Refining a nanobody against the ClpP protease subunit

The starting design is a nanobody of 118 residues that sits against a largely helical, acidic patch of its target, the ATP-dependent Clp protease proteolytic subunit (ClpP) from Rhizobiaceae. All structures here are computational predictions, and all outcomes are calculated from the modelled interface rather than measured.

Target sequence: MATAYIYFGRPINLDTSTSFMKAVHTLMGQNGGKLSNGEPAYLWDTLRVSIASGGGDVVAGFALYNEMTSTDVTFHTHNAAAVDSVALLPFLAGIRRTASRYSGFLLHQMTWTFPFTGQTRTQIADVTGWLGNYDHVMAQVIAERTDISFDDAQLMMRNGANLTPQQALECGVIHAIENPTKPRDAATWQV

Starting nanobody: QVQLQESGGGLVQAGGSLRLSCAASGTTLRNYRAGWYRQAPGKEREFVATIWGPSLTLYADSVKGRFTISRDNAKNTVYLQMNSLKPEDTAVYYCAVGDRSVKDLLYWGQGTQVTVSS

Folding the sequences together gives this model.
């Protein structure tokens, strides 16, 4: 089984999510060909993504989740230090999920940054509805991918739950606590 | 067949403590979430506490800091320690256990009455 390694240590936004998916598509395009260093490309049936991110843009996060779950490639995701908020989305796209011993997960409700310009009551209400929809879908993703029920996910998000690796293991956010094991000469990409 | 037997309910004065137990048969609790719910007369059943494994717990705001959920996998039993009880805690308390093979399926006990007198 050949595994390619990607390190995602940046905030989630349009640029970083695009860079990640470009790395994925580049690796997929190299299957059966040659790597940039001239070595024969091996069949990549698994991409291991080590993530250390405090989250970011909710739309970019859901785009990552939807893209990762729609590809033919198997993702193994690893929490290298922090998988917080929106970063949980690309993390939960992994079918095998792990975390380093000294890492953590932060679940909280989505936020909106208002511009300094004036906002009407209707515009504020629309943002509230928009946030509610994304909170709902985030809780759905958590419930689909973990042992946390939808209602418990909503309560954890409202409370700003901070999970240790052991707690994440207990509720199915991860499948194992392990340190990263990457061969010294494994192909790696950084986002 | 999963069966749950609650015990430990009763009458207690406000400020007092009770410990509820929920013994499971027909399954092993160590791999599943377990929880407590309660229903006061004329009200809908409400969430009290959930536990996954030995350490991850979740509490309703109304009981946080006063109630503690725990489990003893060797005894296949889930506990609810209730301290600083208030008259509004009066309800029938139900144990519930999630089935790992059907993630959202909950098995329910028959309930135990807790009455807190002022």
């Amino acid at each position: 089984m050949a595994t390619a390694y990607i390190y995602f240590g940046r905030p989630i936004n349009l640029d970083t999510s695009t860079s990640f998916m470009k790395a994925v598509h580049t690796l997929m395009g190299q299957n059966g060909g040659k790597l940039s260093n001239g070595e024969p490309a091996y069949l990549w049936d698994t991409l291991r993504v080590s993530i250390a991110s405090g989250g970011g843009d909710v739309v970019a996060g859901f785009a990552l989740y939807n893209e990762m779950t729609s590809t033919d490639v198997t993702f193994h995701t690893h929490n290298a230090a922090a998988v917080d908020s929106v970063a949980l989305l690309p993390f939960l796209a992994g079918i095998r999920r792990t975390a380093s011993r000294y890492s953590g997960f932060l679940l909280h409700q989505m936020t909106w940054t208002f511009p300094f310009t004036g906002q009407t009551r209707t515009q504020i209400a629309d943002v509230t509805g928009w946030l509610g929809n994304y909170d709902h879908v985030m809780a759905q993703v958590i419930a689909e991918r973990t042992d946390i029920s939808f209602d418990d996910a909503q309560l954890m998000m409202r409370n700003g739950a901070n999970l240790t690796p052991q707690q994440a293991l207990e509720c199915g956010v991860i499948h194992a606590i392990e340190n990263p094991t990457k061969p010294r000469d494994a192909a790696t990409w950084q986002v | 067949q999963v069966q749950l037997q609650e015990s430990g309910g009763g009458l207690v004065q406000a400020g007092g403590s009770l410990r509820l137990s929920c013994a499971a048969s027909g399954t092993t609790l160590r791999n599943y979430r377990a929880g407590w719910y309660r229903q006061a007369p004329g009200k809908e059943r409400e969430f009290v506490a959930t536990i996954w494994g030995p350490s991850l717990t979740l509490y309703a705001d109304s009981v946080k800091g006063r109630f503690t959920i725990s489990r003893d996998n060797a005894k296949n039993t889930v506990y609810l320690q209730m301290n600083s009880l208030k008259p509004e805690d009066t309800a029938v308390y139900y144990c519930a256990v999630g089935d790992r093979s059907v993630k959202d399926l909950l098995y329910w006990g028959q309930g135990t009455q807790v009455t807190v007198s002022s």

Residues are numbered sequentially along each chain, not by an antibody scheme. Most of the contact comes from the nanobody's CDR2. Its Trp52 rests on target Asp152, Met156, Glu170 and Cys171, while Pro54, Ser55 and Leu56 gather around target Glu170, and Leu58 lies against target Asp152, Leu155 and Met156. From the framework, Phe47 touches target Leu155 and Asp61 forms a salt bridge with target Arg158. In CDR3, Lys103 reaches target Ala143, Thr146 and Asp147.

Trial 1 makes the mutation Arg100Gly in CDR3, and the predicted effect is strongly negative. The arginine only grazes target Asp147, yet with glycine the nanobody can no longer be placed reliably. So light a contact does not explain the result, though losing a positive charge near an acidic surface, or loosening the loop, may contribute.

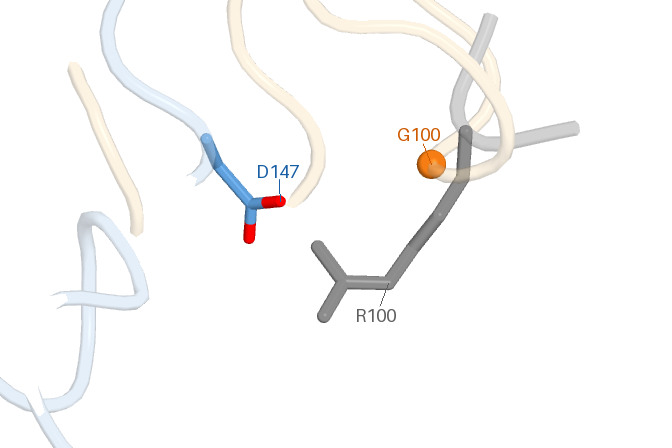
Arg100Gly is overlaid on the earlier pose beside target Asp147, with the old side chain in gray, the new residue in orange and the target in blue. These views use one predicted model apiece and draw its polar contacts as dashes; the text goes by what most predictions agree on, which may be fewer bonds.

Trial 2 tests Gly53Asn in CDR2, which ranks far lower than the starting design. The glycine lies just within reach of target Glu170, and the variant has no dependable bound arrangement. Glycine needs little room and allows unusual backbone angles, and the loop may rely on either property.

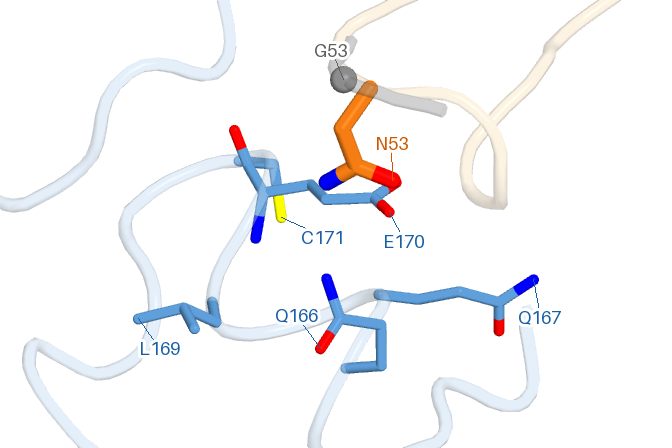
Gly53Asn is overlaid on the earlier pose near target Gln167, Glu170 and Cys171.

In trial 3, Ser55Gly in CDR2 is predicted to be very harmful. Serine hydrogen bonds to target Glu170 through both its backbone and its side chain, whereas the glycine variant finds no convincing position. A hydroxyl is a good partner for a carboxylate, and removing it probably undoes part of the grip on this glutamate.

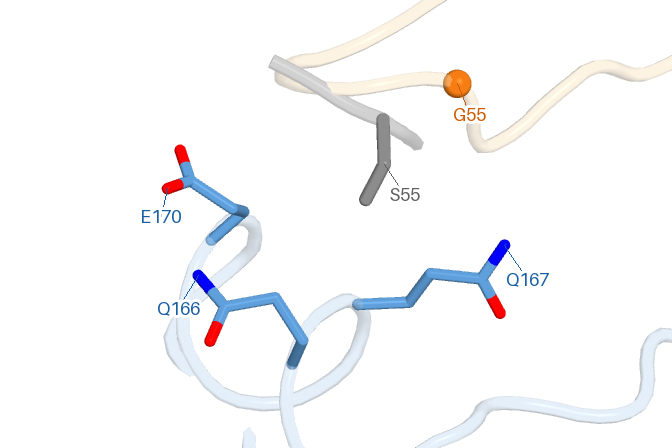
Ser55Gly is shown with target Gln166, Gln167 and Glu170.

Trial 4 introduces Leu58Ala at the end of CDR2, and it comes out far behind in the prediction. Leucine covers target Leu155 and Met156 and leans on Asp152. With alanine, the placement of the nanobody becomes uncertain. A methyl group is likely too short to cover this hydrophobic patch.

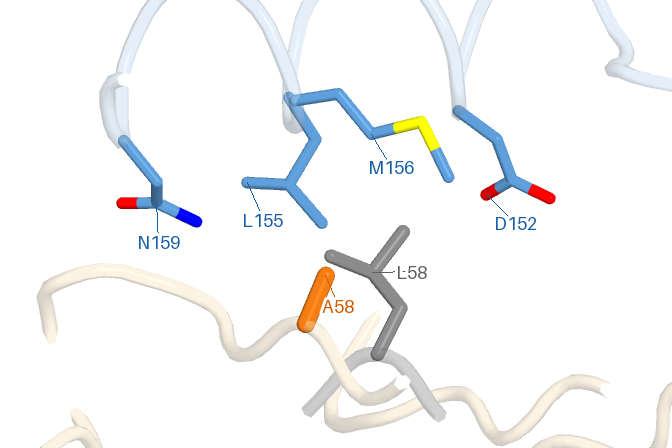
Leu58Ala is shown with target Asp152, Leu155, Met156 and Asn159.

Trial 5 enlarges the same side chain with Leu58Phe, which also ranks far lower. Leucine's fit against target Leu155 and Met156 gives way to a complex that cannot be modelled with confidence. Phenylalanine is amply hydrophobic, so the likely difficulty is the size and shape of its flat, rigid ring.

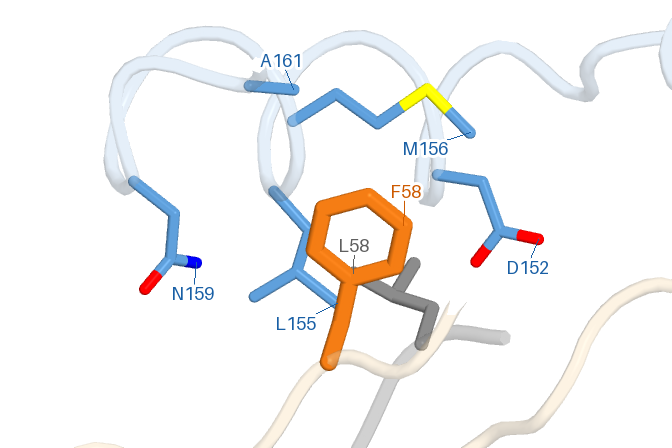
Leu58Phe is shown with target Asp152, Leu155, Met156, Asn159 and Ala161.

Trial 6 makes Ser55Thr in CDR2, and the predicted effect is positive. Threonine keeps the backbone and side-chain hydrogen bonds to target Glu170, while binder Lys103 loses its bond to the backbone of target Ala143. These contacts do not account for the gain. One possibility is that the branched side chain holds the hydroxyl more steadily in place. Thr55 is carried forward in the best design so far.

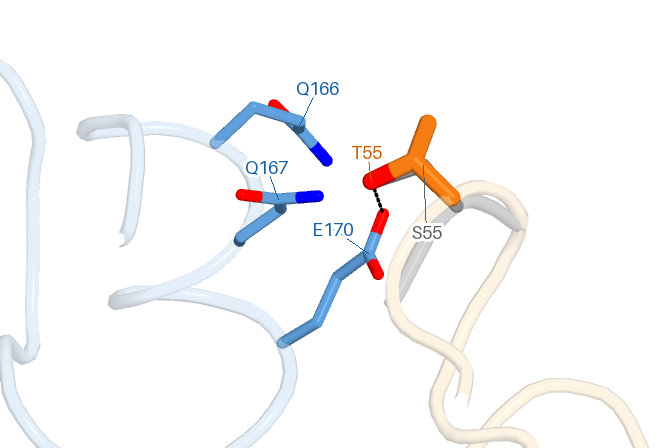
Ser55Thr is shown with target Gln166, Gln167 and Glu170.

Trial 7 changes that residue again, with Thr55Arg, and falls far behind the best design so far. Threonine's hydrogen bonding to target Glu170 is replaced by no reliable interface at all. Although arginine has the opposite charge to glutamate, its length probably keeps it from doing the close-range work of a small hydroxyl side chain.

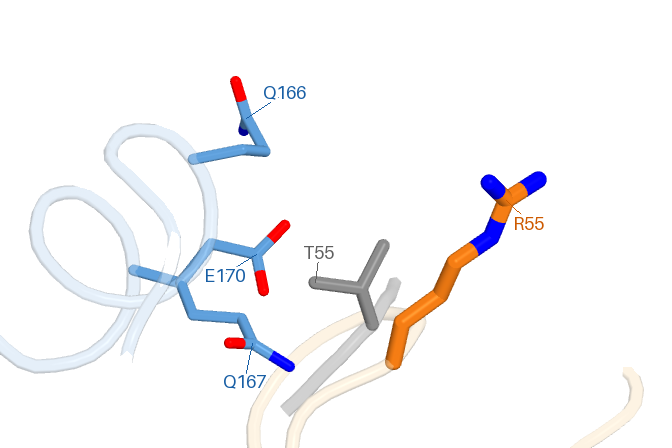
Thr55Arg is shown with target Gln166, Gln167 and Glu170.

In trial 8, Gly98Arg in CDR3 comes out ahead in the prediction. Glycine has no consistent contact with the target, while arginine brushes the target loop at Asp147, Ile148 and Ser149. Elsewhere, binder Thr50 gains a hydrogen bond to target Asp152, and the backbone of binder Thr55 gains one to target Gln167. The benefit may come from positive charge near an acidic loop, or from a small adjustment in how CDR2 sits. Arg98 joins Thr55 in the best design so far.

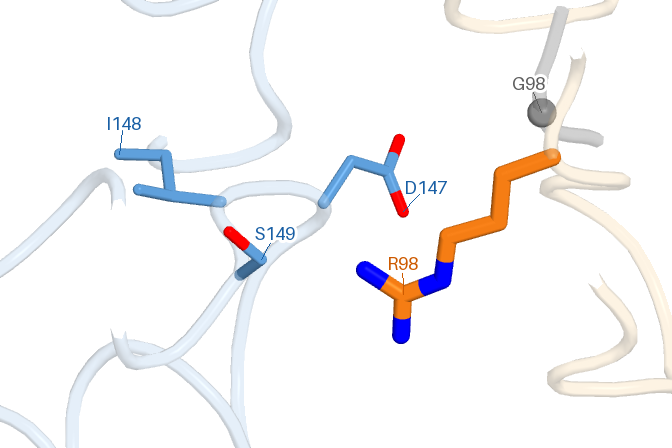
Gly98Arg is shown with target Asp147, Ile148 and Ser149.

Trial 9 places Leu56Tyr in CDR2, a mutation predicted to be very harmful. In the best design so far, this leucine nestles among target Met156, Gln167, Glu170 and Cys171, with its backbone hydrogen bonded to Glu170. The tyrosine variant cannot be positioned with any certainty, which suggests that a long ring with a polar tip does not fit the space.

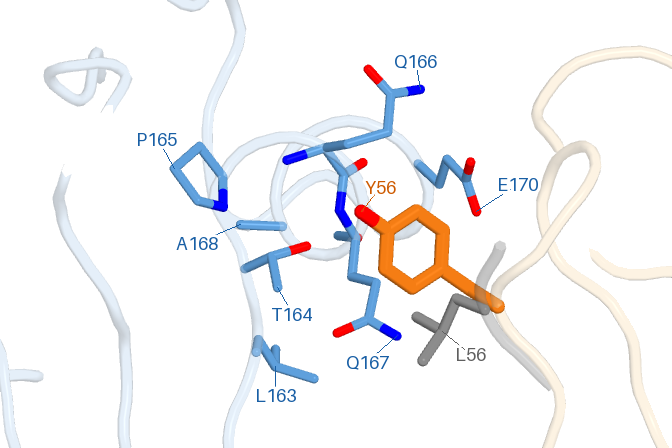
Leu56Tyr is overlaid on the earlier pose near target Leu163, Gln167 and Glu170.

Trial 10 tests Pro54Asp in CDR2, and it ranks lower. Proline rests against target Glu170. Aspartate offers a backbone hydrogen bond to that residue but also brings a negative charge close to it. Binder Leu56 trades contact with target Glu170 for Leu163, and the salt bridge from binder Asp61 to target Arg158, absent from the best design so far, returns. Meanwhile, the hydrogen bonds gained in trial 8 disappear. Charge repulsion and the loss of proline's stiffness plausibly outweigh the additions.

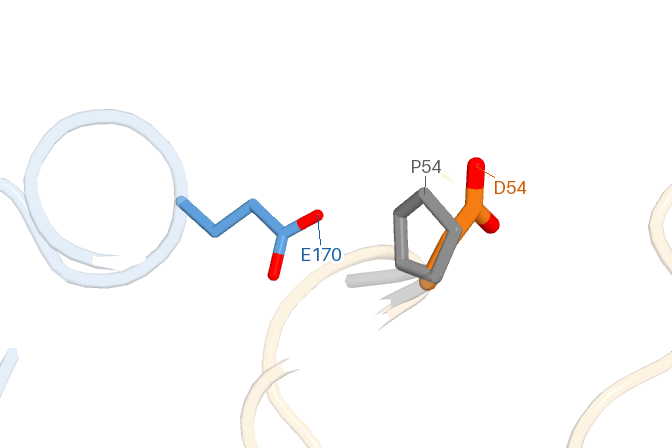
Pro54Asp is shown with target Glu170.

For trial 11, Thr50Pro at the start of CDR2, the predicted effect is strongly negative. Threonine hydrogen bonds to target Asp152, and the proline variant yields no trustworthy complex. Proline lacks both the hydroxyl and a backbone amide hydrogen, so it may disturb the strand leading into the loop as well as removing the bond.

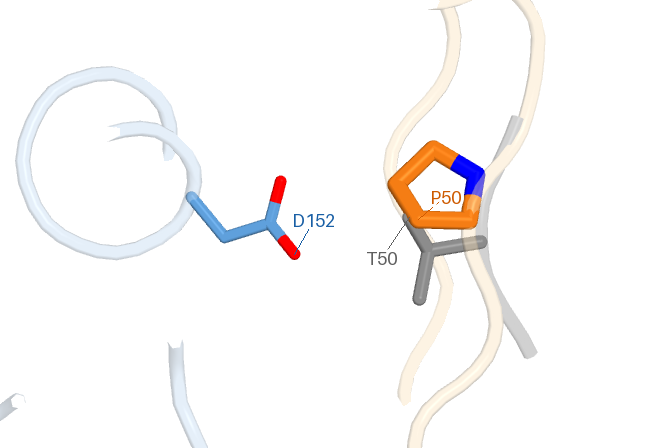
Thr50Pro is overlaid on the earlier pose beside target Asp152.

Trial 12 makes Leu56Thr, which comes out behind in the prediction. Threonine still touches target Gln167 and Glu170, keeps the backbone hydrogen bond to Glu170 and adds one from its side chain. Binder Arg33 also gains a hydrogen bond to target Ser149. However, leucine's contacts with target Met156 and Cys171 are gone. Covering these sulfur-containing side chains appears to be worth more than the extra polar bonds.

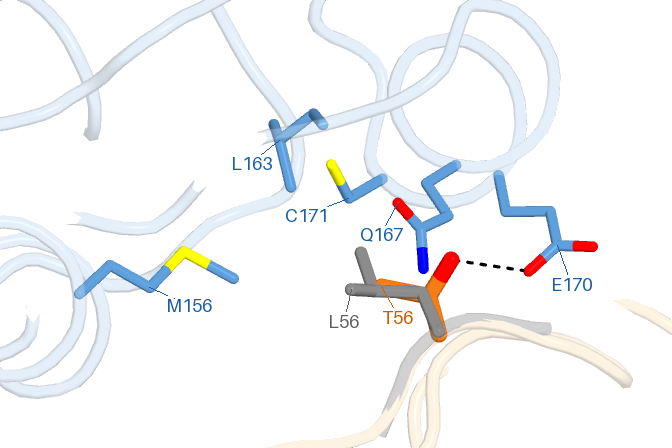
Leu56Thr is shown with target Met156, Leu163, Gln167, Glu170 and Cys171.

In trial 13, Leu56Ile ranks far lower. Where leucine reaches target Met156 and Cys171, its isomer leaves the nanobody without a well-defined position. Isoleucine branches closer to the backbone, so shape probably matters as well as hydrophobicity. Threonine branches at the same point and does less damage, however, and the contacts do not explain that difference in full.

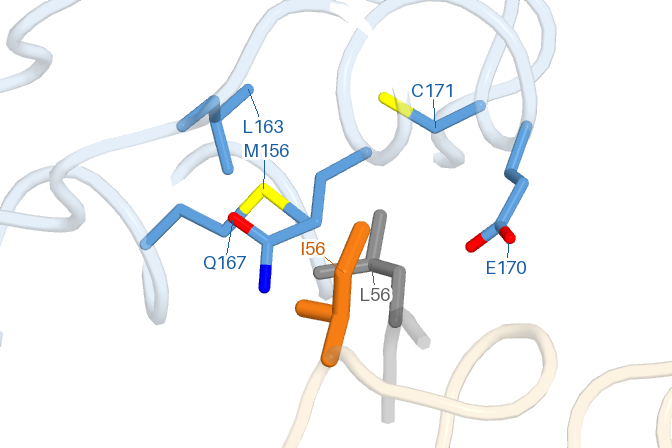
Leu56Ile is shown with target Met156, Leu163, Gln167, Glu170 and Cys171.

Trial 14 introduces Leu58Trp, and this is predicted to be very harmful. No credible bound arrangement replaces leucine's seat on target Asp152, Leu155 and Met156. As with phenylalanine, a bulky ring may prevent the rest of CDR2 from settling onto the target.

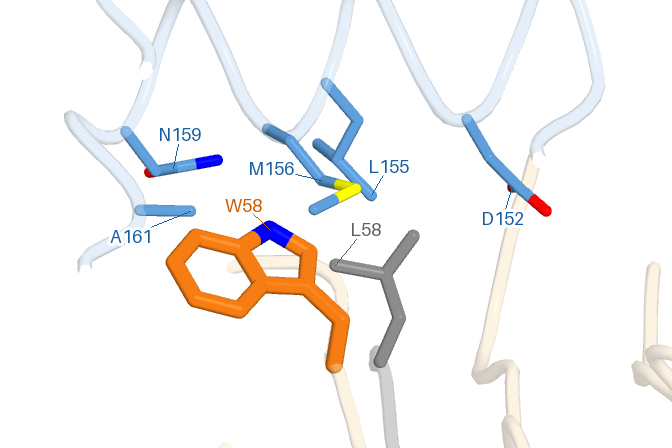
Leu58Trp is shown with target Asp152, Leu155, Met156, Asn159 and Ala161.

Trial 15 puts a charge at the same position with Leu58Asp, and the predicted effect is strongly negative. The model again fails to settle on a complex. Aspartate would cover target Leu155 and Met156 poorly and would bring its charge near target Asp152, so it probably suffers on both counts.

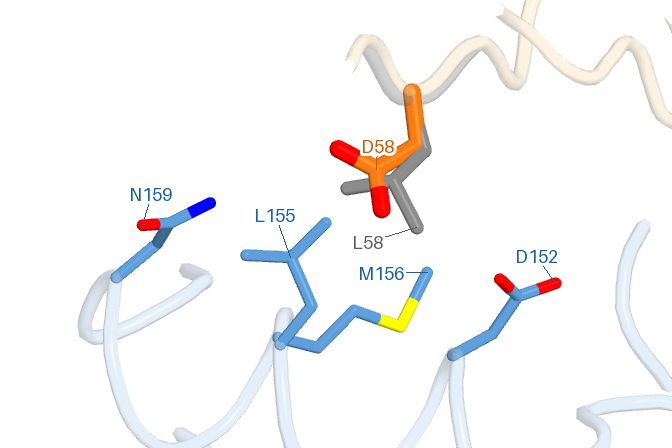
Leu58Asp is overlaid on the earlier pose near target Asp152, Leu155, Met156 and Asn159.

Trial 16 makes Arg33Val in CDR1, which comes out far ahead in the prediction. In the best design so far, arginine forms a salt bridge with target Asp152, whereas valine only skims target Asp147. The gains appear elsewhere: binder Lys103 forms a salt bridge with target Asp147, binder Arg98 settles against target Ser149, and binder Thr55 takes over from Leu56 in packing against target Glu170. A compact side chain may leave its neighbours room to sit better, so a salt bridge is not always worth keeping. Val33 is carried forward with Thr55 and Arg98.

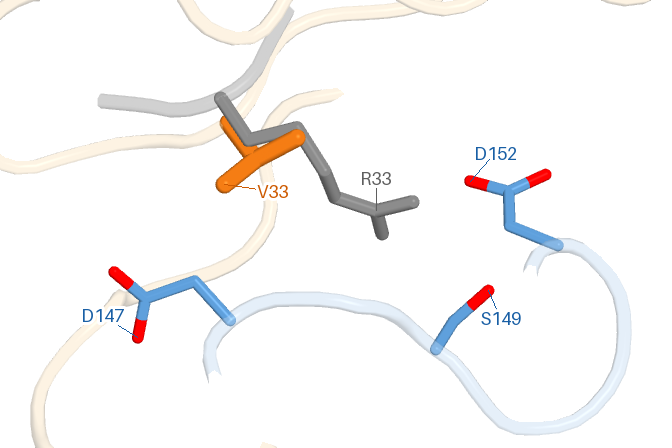
Arg33Val is shown with target Asp147, Ser149 and Asp152.

Trial 17 tests Gly53Arg in CDR2, and it ranks far lower than the best design so far. Glycine hardly meets target Glu170, and arginine, despite its complementary charge, leaves the nanobody's placement in doubt. Since asparagine behaves likewise, the loop probably needs glycine's small size or backbone freedom.

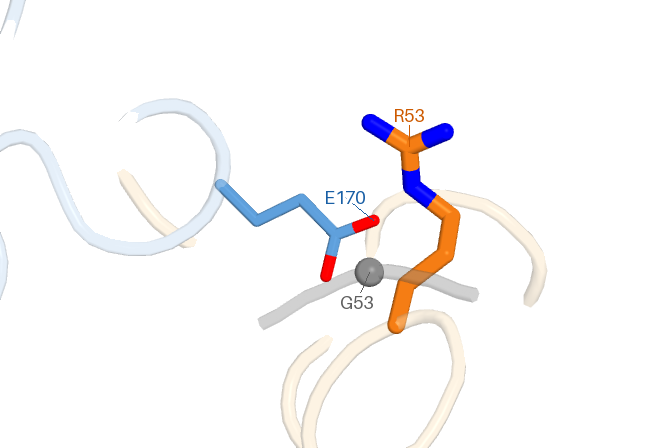
Gly53Arg is shown with target Glu170.

In trial 18, Leu58Tyr is predicted to be very harmful. Tyrosine keeps contact with target Leu155 and Met156, leaves Asp152 and extends to Asn159 and Ala161. Binder Arg98 gains a salt bridge with target Asp152, and binder Lys103 regains its bond to the backbone of target Ala143. But binder Thr50 loses its hydrogen bond to target Asp152, and binder Trp52 loses both its bond to the backbone of target Asp147 and its contact with Glu170. The ring seems to reach farther at the cost of unseating the centre of the interface.

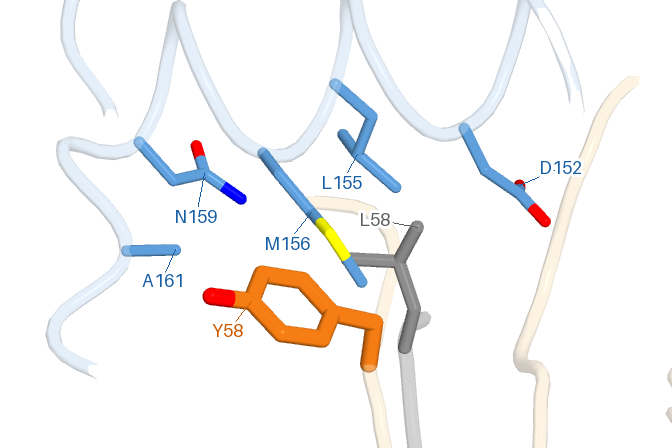
Leu58Tyr is shown with target Asp152, Leu155, Met156, Asn159 and Ala161.

The best design overall combines Arg33Val, Ser55Thr and Gly98Arg. It ranks far higher than the starting nanobody, and its interface is predicted with confidence.

Final nanobody: QVQLQESGGGLVQAGGSLRLSCAASGTTLRNYVAGWYRQAPGKEREFVATIWGPTLTLYADSVKGRFTISRDNAKNTVYLQMNSLKPEDTAVYYCAVRDRSVKDLLYWGQGTQVTVSS

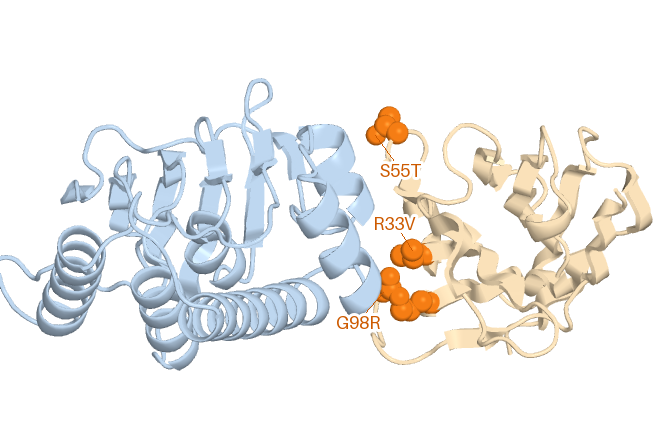
The whole final complex is shown with the target in pale blue, the binder in pale orange and the side chains that differ from the start as orange spheres.

Against this target, the predictions favor an interface carried by a closely fitted CDR2. Binder Trp52, never varied here, lies at its centre. Leu56 covers target Met156, Leu163 and Cys171, while Leu58 covers target Leu155 and Met156, and leucine outranks every replacement tried at either position. Small hydroxyl side chains suit the nearby acids, with binder Thr50 meeting target Asp152 and binder Thr55 meeting target Glu170. The binder's Gly53 and Pro54 probably maintain the shape of the turn.

Around that core, the predictions favor positive side chains in CDR3, where Arg98, Arg100 and Lys103 all engage target Asp147 in the final model, and a compact valine over arginine at binder position 33. They disfavor aromatic rings or shorter side chains in place of the binder's leucines, even isoleucine at 56, negative charge at 54 or 58, proline at 50, asparagine at 53, glycine at 55 or 100, and arginine at 53 or 55. Complementary charge appears to help on this acidic surface only where the side chain also fits.